Designing a minibinder for a YopX family protein

The target is a YopX family protein from the Bacillus subtilis group, possibly a single domain of it: MNTAYRVWDGENMHYGDDVNLTLFIRDKVWTLYKDSAGLCPDIVASSQDGKSVLMWGTGLKDKSLYDGDIVKYGTFNYQKGVICYDTHQATFKIVPVLFYLENAGNGGWTGNSIRKTVPLKVIGDVYQNSELLVGVK

Our starting binder has this sequence: SRIMTVIIKPTDEDEVEMELTRDDVLEIIREYENYLRQNGKPSDTIVTVDGKEFKLKEPEGLRNFREAVEN

The two are predicted to dock like this:
């Protein structure tokens, strides 16, 4: 089972492959801890701090894709999209930026399945590169 | 199945390298044929398969691409 994750803490992005991080999940609450020189690890982010976001990796082999990634994709009609998890179909999709911005927030996404035959390149994410959601490129 | 190294070079974009089977590449060819029917103009995309380049803008390019993959 793939457990790849990253956390946006409102300022910095933390990737779960950092051996100094521990993601603690209990019920519907999560807390990200980081090892410190002291006796107790530091709290870096939490679902309850009003600013942090937990994003899961897609688990696709040979791809390092996460929920919230901004990609350029397409074989012959190259465009921008956002990697989103569709809770209605239980799958990750590439959602064209316009549909991403129009989302009603119910967990369903209008987009395309992520196919290995469709070229794609990660160009940023919605937290660090929000300017890409409104640009022409 | 045999794995081919496929590089897609769109016009004015960075190229993307993929490891694809023959059936995957045949799917790309079918998608290009659909693209041609819908757009009426060839794409400037360049496809390289295991180091051999095919310019899809040219009729000979698509024909040679299809032949190299199908045979």
């Amino acid at each position: 089972m793939n457990t790849a994750y990253r956390v946006w803490d409102g300022e910095n992005m933390h990737y779960g492959d950092d051996v100094n991080l521990t993601l603690f999940i209990r019920d519907k609450v999560w807390t990200l801890y980081k090892d410190s020189a002291g006796l107790c690890p530091d709290i870096v982010a939490s679902s309850q701090d009003g600013k942090s976001v937990l994003m899961w990796g897609t688990g696709l082999k040979d791809k390092s894709l996460y929920d919230g990634d901004i990609v350029k994709y397409g074989t012959f009609n190259y465009q921008k999209g956002v990697i989103c998890y569709d809770t209605h179909q239980a799958t990750f999709k590439i959602v064209p930026v316009l549909f991403y911005l129009e989302n009603a927030g119910n967990g369903g996404w209008t987009g395309n399945s992520i196919r290995k035959t469709v070229p794609l390149k990660v160009i940023g994410d919605v937290y660090q590169n929000s300017e890409l959601l409104v640009g022409v490129k | 199945s045999r794995i081919m190294t496929v590089i897609i070079k769109p016009t004015d974009e960075d190229e993307v390298e993929m490891e694809l089977t023959r059936d995957d590449v045949l799917e790309i060819i079918r998608e290009y044929e659909n693209y041609l029917r819908q757009n009426g103009k060839p794409s400037d995309t360049i496809v390289t398969v295991d180091g051999k380049e095919f310019k899809l803008k040219e009729p000979e390019g698509l024909r040679n691409f299809r032949e190299a993959v199908e045979n």

Every structure here is modeled and every binding outcome is a prediction drawn from those models, not a measurement.

Candidate 1. We begin with L to F at position 56, where the binder's loop leucine rests against target F76. The variant is predicted to preserve affinity, so the starting sequence remains our working design. The new ring touches the same F76, and its extra bulk seems to buy nothing.

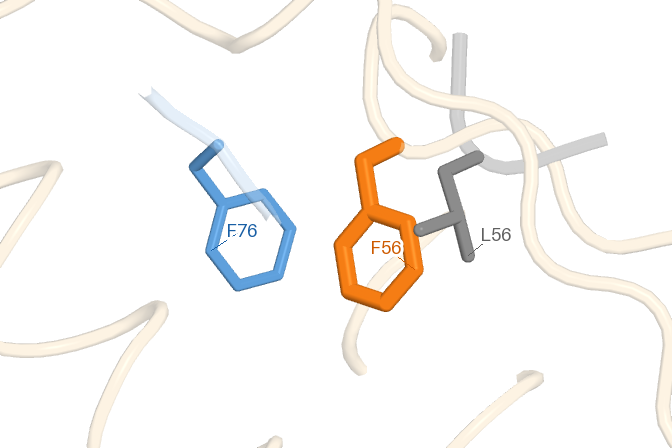
L to F at position 56 beside target F76, with the old side chain gray, the new one orange and target residues blue. The close-ups each come from a single predicted structure, whose polar contacts are dashed; a bond that most other predictions lack is treated as absent in the text.

Candidate 2. Next comes Y to L at position 35, in the first helix, where tyrosine touches target F76 and N77. Predicted binding is about flat, and we keep tyrosine. Leucine gives up N77 but still meets F76, suggesting that a nonpolar surface is enough here.

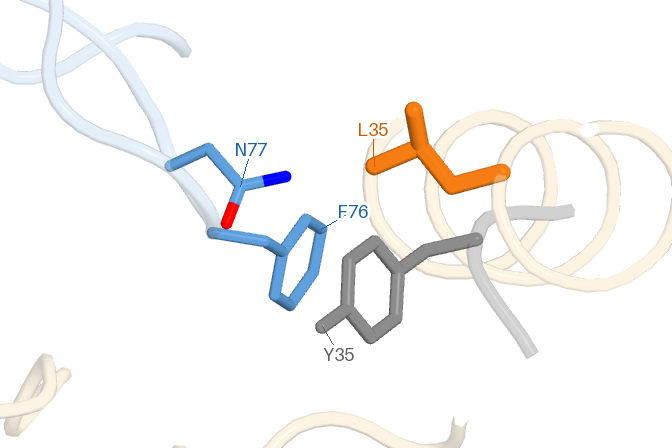
Y to L at position 35, with target F76 and N77.

Candidate 3. Now take D to G at position 14, a loop aspartate that forms a salt bridge with target K121. Modeled binding improves, and this becomes the working design. Glycine makes no lasting contact, but binder I8, T11 and S43 now reach target T75, Y78 and F76 respectively, while some other contacts lapse. Perhaps a more flexible loop is worth more than the charge pair.

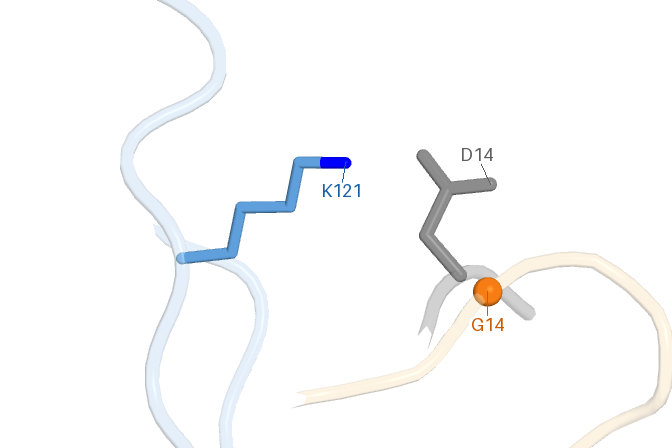
D to G at position 14, with target K121.

Candidate 4. We pair P to H at position 10 with Y to H at position 32. The proline, in the first strand, touches target Y78; the helix tyrosine touches target F76. Predicted affinity rises, and both edits carry forward. H32 stays on F76. H10 lies against target F76, N77 and Y78 and hydrogen-bonds to the backbone from G74 through N77, while binder I8 and E13 gain hydrogen bonds with Y78. Histidine offers a flat ring with polar nitrogens, plausibly a good match for this loop, though we cannot divide the credit.

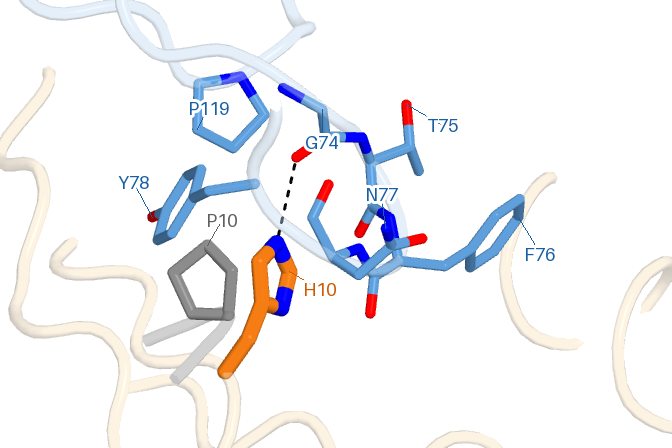
P to H at position 10, with target G74 through Y78 and P119.

Candidate 5. Here we have E to D at position 19 and H to I at position 32. The glutamate, in the second strand, has no regular target partner; the histidine leans on target F76. The variant is predicted to lower affinity sharply, and we set it aside. D19 also has no partner and I32 retains F76, but binder H10 and E13 each lose a hydrogen bond to the target loop. Either edit could be responsible.

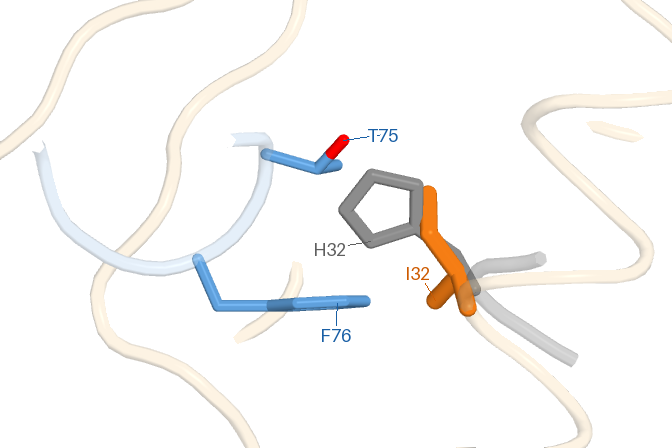
H to I at position 32, with target T75 and F76.

Candidate 6. This time the edit is E to R at position 19, again replacing that unpartnered glutamate. Predicted binding is far down against the working design, which stays. The model finds no reliable placement for the binder. Contacts cannot explain this, although E19 might support the binder's own structure.

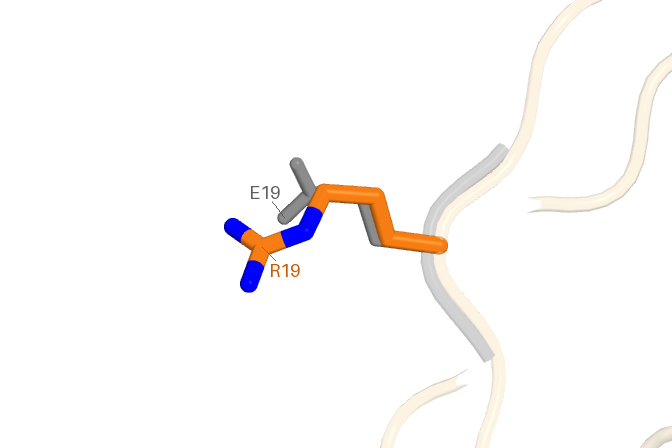
E to R at position 19, overlaid on the working design's pose, with no target residue near enough to draw.

Candidate 7. Consider T to N at position 11 with E to A at position 58, two loop residues without persistent target contacts. Modeled binding improves, and we adopt both. N11 just grazes target N77, and A58 has no partner. Binder S43 regains target F76, while H10 and E13 each lose a hydrogen bond. These contacts offer no clear explanation.

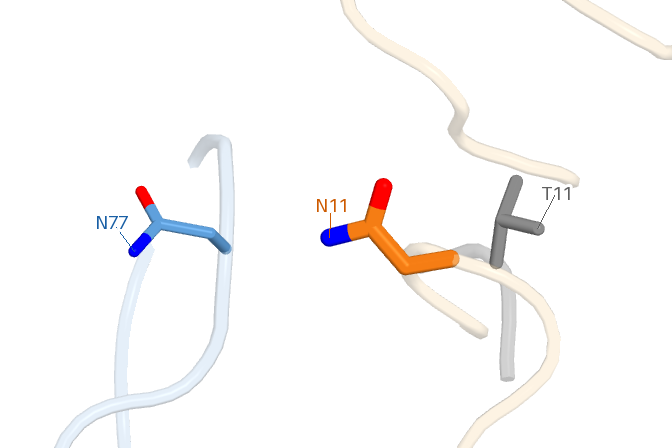
T to N at position 11, with target N77.

Candidate 8. We combine H to P at position 10 with D to E at position 24. The histidine hydrogen-bonds to the backbone of target G74, T75 and F76; the helix aspartate touches target T117 and forms a salt bridge with K116. Predicted affinity falls, so neither edit stays. E24 keeps those contacts. Proline still fits against the loop but cannot donate hydrogen bonds, making it the likelier cause.

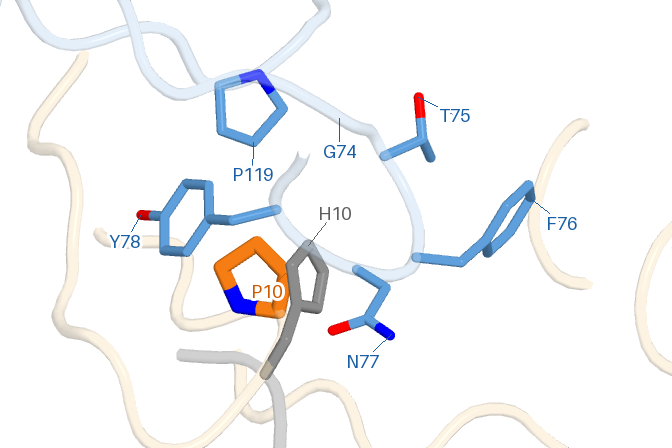
H to P at position 10, with target G74 through Y78 and P119.

Candidate 9. Next are M to H at position 18 and I to M at position 28. The strand methionine contacts target P119, and the helix isoleucine contacts target T117. This variant is predicted to weaken affinity greatly and is dropped. No dependable bound arrangement emerges. A polar ring at 18 or a floppier chain at 28 may disturb the close nonpolar fit.

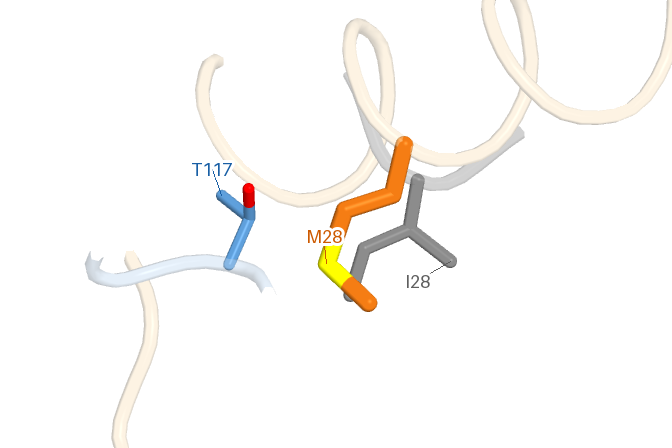
I to M at position 28, overlaid on the working design's pose, with target T117.

Candidate 10. Now we try E to A at position 31 and H to Y at position 32. In the helix, E31 forms a salt bridge with target R115, while H32 touches target T75 and F76 and hydrogen-bonds to the T75 backbone. Computed binding is far down, and we keep neither. Both replacements touch only F76, and binder I8 loses its backbone hydrogen bond to target Y78. The missing polar links probably contribute.

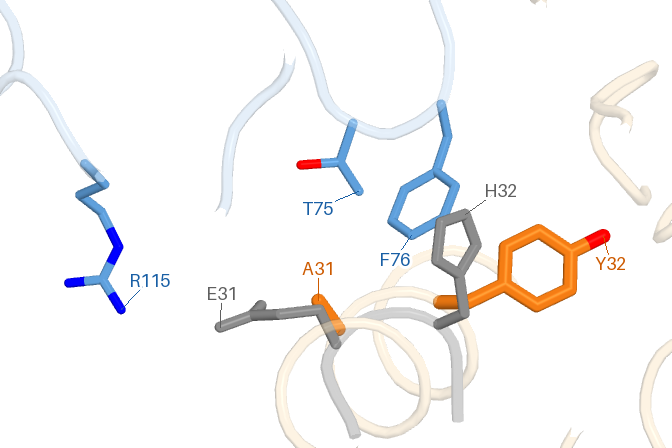
E to A at position 31 and H to Y at position 32, with target T75, F76 and R115.

Candidate 11. Take E to I at position 13 with E to R at position 31. The first glutamate, in a loop, only brushes target Y78; the second pairs with target R115. Predicted binding is severely impaired, and the working design stands. The binder's placement becomes uncertain. Two arginines facing each other could repel, though the loop edit may also matter.

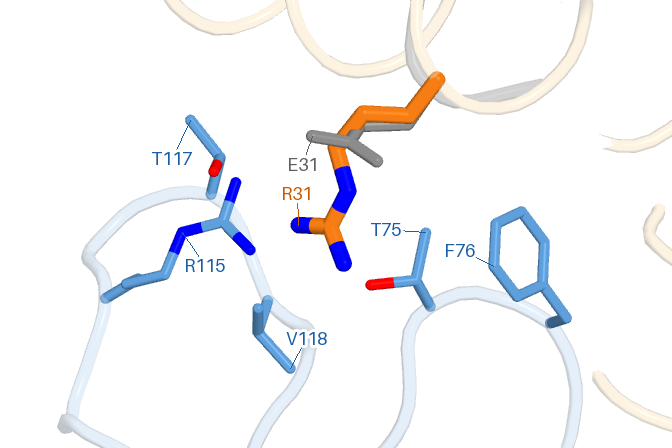
E to R at position 31, overlaid on the working design's pose, with target T75, F76, R115, T117 and V118.

Candidate 12. Here the edits are I to W at position 8 and Y to N at position 35. The strand isoleucine touches target P119 and makes a backbone hydrogen bond with Y78; the tyrosine touches target F76. Predicted affinity falls, and both are discarded. The replacements keep those contacts, but binder H10 and E27 lose hydrogen bonds to target F76 and T117. Bulky tryptophan may shift the fit, or polar asparagine may cover F76 poorly.

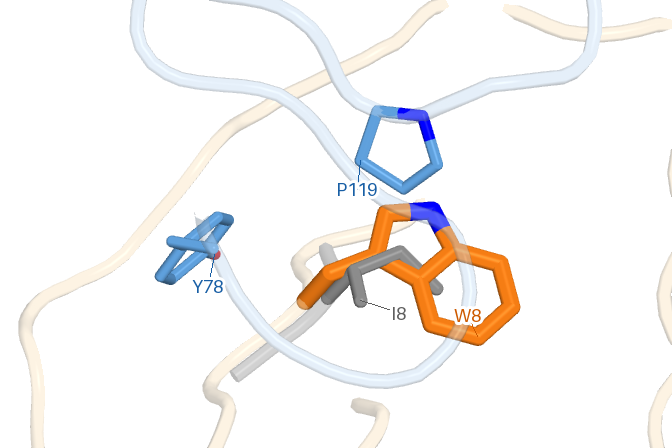
I to W at position 8, with target Y78 and P119.

Candidate 13. We turn to L to P at position 20 and E to P at position 31. The strand leucine lies along target K116, and the glutamate pairs with target R115. The variant is predicted to lower affinity steeply, so we leave it. The model cannot settle on a complex. Proline lacks a backbone amide hydrogen and may disrupt both strand and helix.

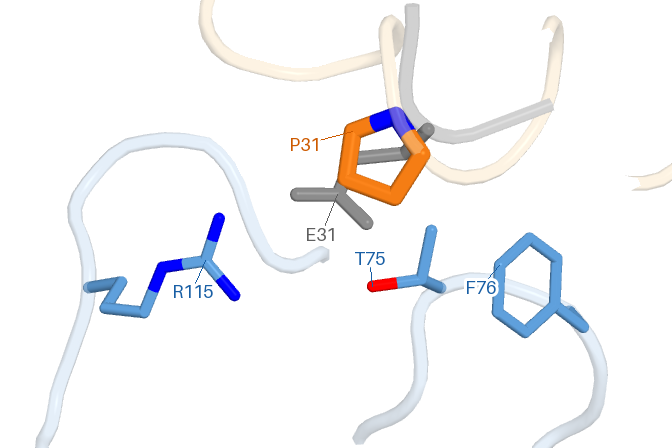
E to P at position 31, overlaid on the working design's pose, with target T75, F76 and R115.

Candidate 14. Next we have H to I at position 10 and Y to H at position 35. The histidine hydrogen-bonds to the target's G74 to F76 backbone, and the tyrosine rests on F76. Predicted binding is down, and we retain the working design. H35 still meets F76. I10 touches target T75, F76 and Y78 without hydrogen bonds, and binder H32 loses its bond to T75. As with proline, nonpolar contact alone seems a poor substitute, though the edit is again paired.

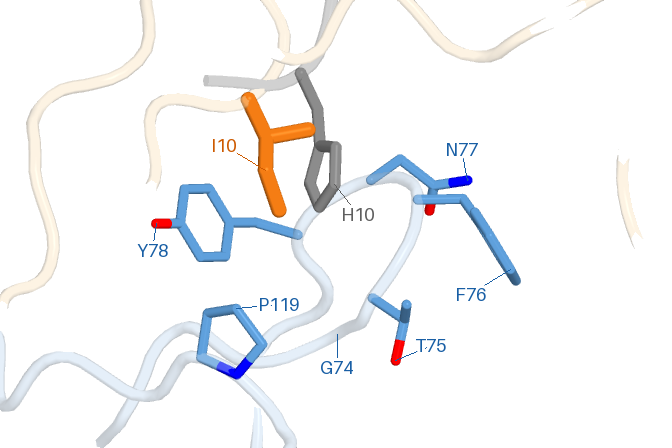
H to I at position 10, with target G74 through Y78 and P119.

Candidate 15. Consider E to Q at position 27, a helix glutamate that forms a salt bridge with target R115 and a hydrogen bond with T117. Modeled binding is essentially preserved, and we stay with glutamate. Glutamine touches T117 but loses both polar links. They appear dispensable, perhaps because binder E31 still pairs with R115.

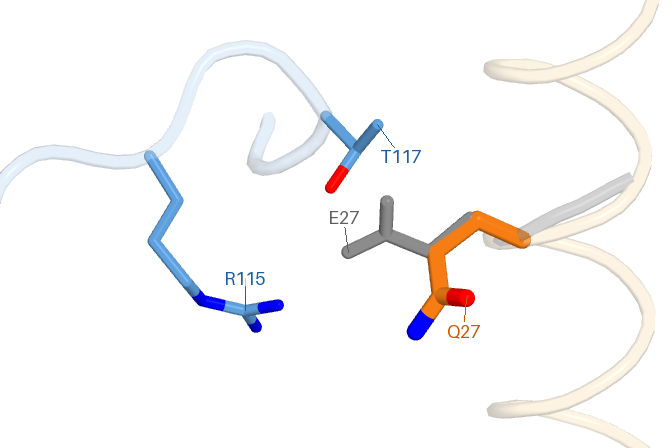
E to Q at position 27, with target R115 and T117.

Candidate 16. Now comes V to A at position 16, where the strand valine contacts target Y78, P119, L120 and K121. Predicted affinity stays about level, and valine remains. Alanine loses K121, keeps the rest and adds a backbone hydrogen bond with Y78, which may offset its smaller surface.

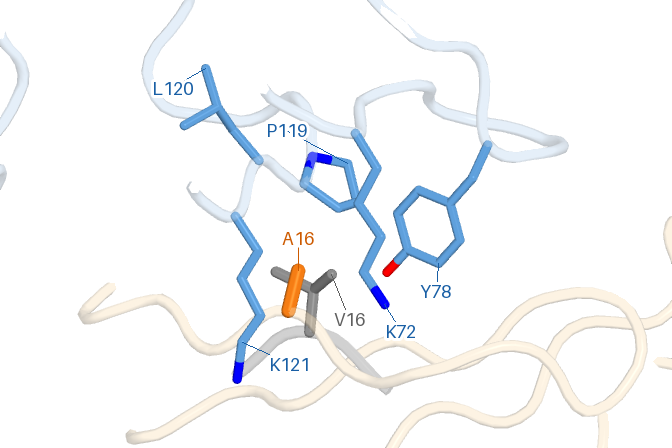
V to A at position 16, with target K72, Y78, P119, L120 and K121.

Candidate 17. We pair E to D at position 13 with H to Q at position 32. The glutamate skims target Y78; the histidine touches target T75 and F76 and bonds to the T75 backbone. The variant is predicted to lower affinity and is not kept. D13 settles against Y78. Q32 preserves the hydrogen bond and the F76 contact but no longer packs against T75, and binder I28 and S43 lose their contacts. Histidine's shape may therefore matter alongside its polarity.

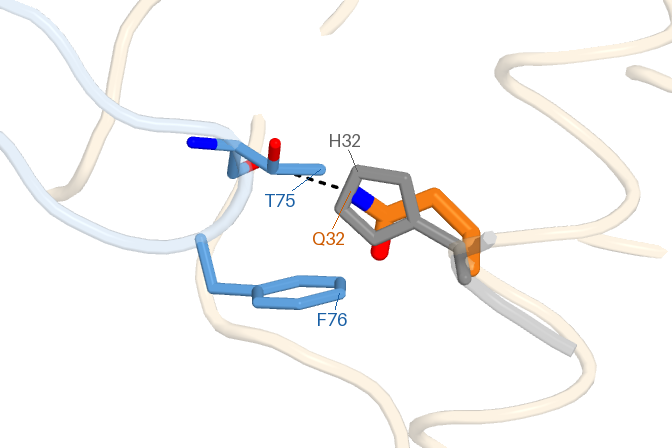
H to Q at position 32, with target T75 and F76.

Candidate 18. Take I to E at position 8 with E to M at position 31. The isoleucine sits against target P119 and bonds through its backbone to Y78; the glutamate pairs with target R115. Computed binding is far down, so the working design holds. No trustworthy complex appears. Placing a charge against P119 could be costly, as could removing one opposite R115.

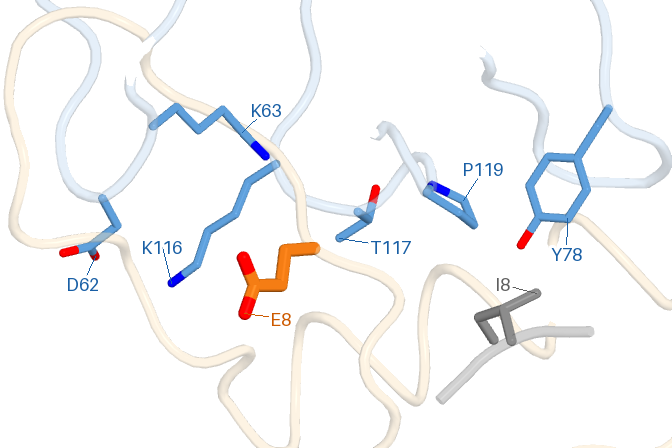
I to E at position 8, overlaid on the working design's pose, with target D62, K63, Y78, K116, T117 and P119.

Candidate 19. Here we make D to S at position 24 and Y to L at position 35. The aspartate forms a salt bridge with target K116 and touches T117; the tyrosine touches target F76. Predicted binding is greatly impaired, and we keep neither. L35 holds on to F76, but serine hardly reaches K116 or T117, and binder E27 loses its hydrogen bond to T117. Since leucine alone was neutral in the starting design, the lost aspartate is the likelier cause.

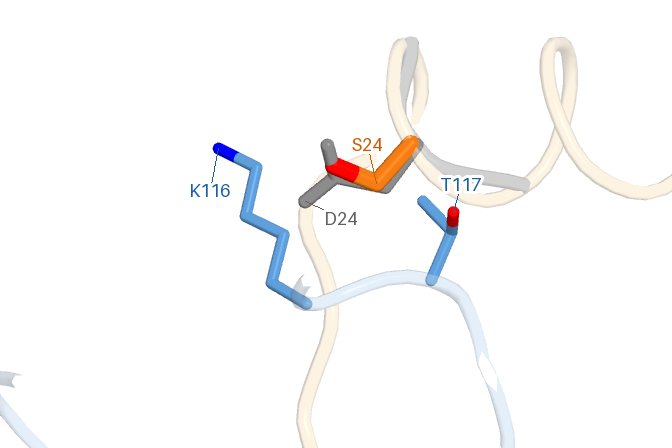
D to S at position 24, with target K116 and T117.

The best design overall is candidate 7, predicted to bind far better than the start. It carries D to G at position 14, P to H at position 10, Y to H at position 32, T to N at position 11 and E to A at position 58: SRIMTVIIKHNDEGEVEMELTRDDVLEIIREHENYLRQNGKPSDTIVTVDGKEFKLKAPEGLRNFREAVEN

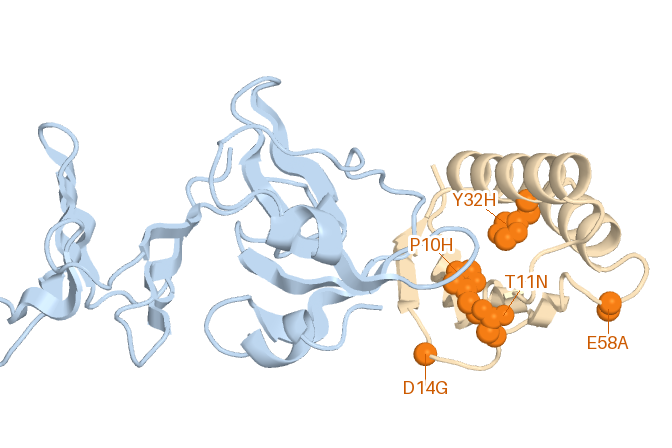
The final complex, with the target pale blue, the binder pale orange and side chains that differ from the start as orange spheres.

So what does this target want? Much of the evidence comes from paired edits, but at its G74 to Y78 loop the predictions favor histidines at binder positions 10 and 32, which both pack and hydrogen-bond to the backbone. Binder position 35 covers target F76 with tyrosine or leucine.

Along target R115 to P119, the predictions favor acids at binder positions 24 and 31, facing K116 and R115, and nonpolar side chains at 8, 18, 20 and 28. Not every salt bridge counts: binder position 27 tolerates glutamine, and 14 does better as glycine. Position 16 accepts valine or alanine.

The predictions argue against prolines in the binder's strands or helix, a charged or very bulky residue at 8, and losing the acid at 24 or 31. They also favor leaving binder E19 alone, even though it makes no lasting contact with the target.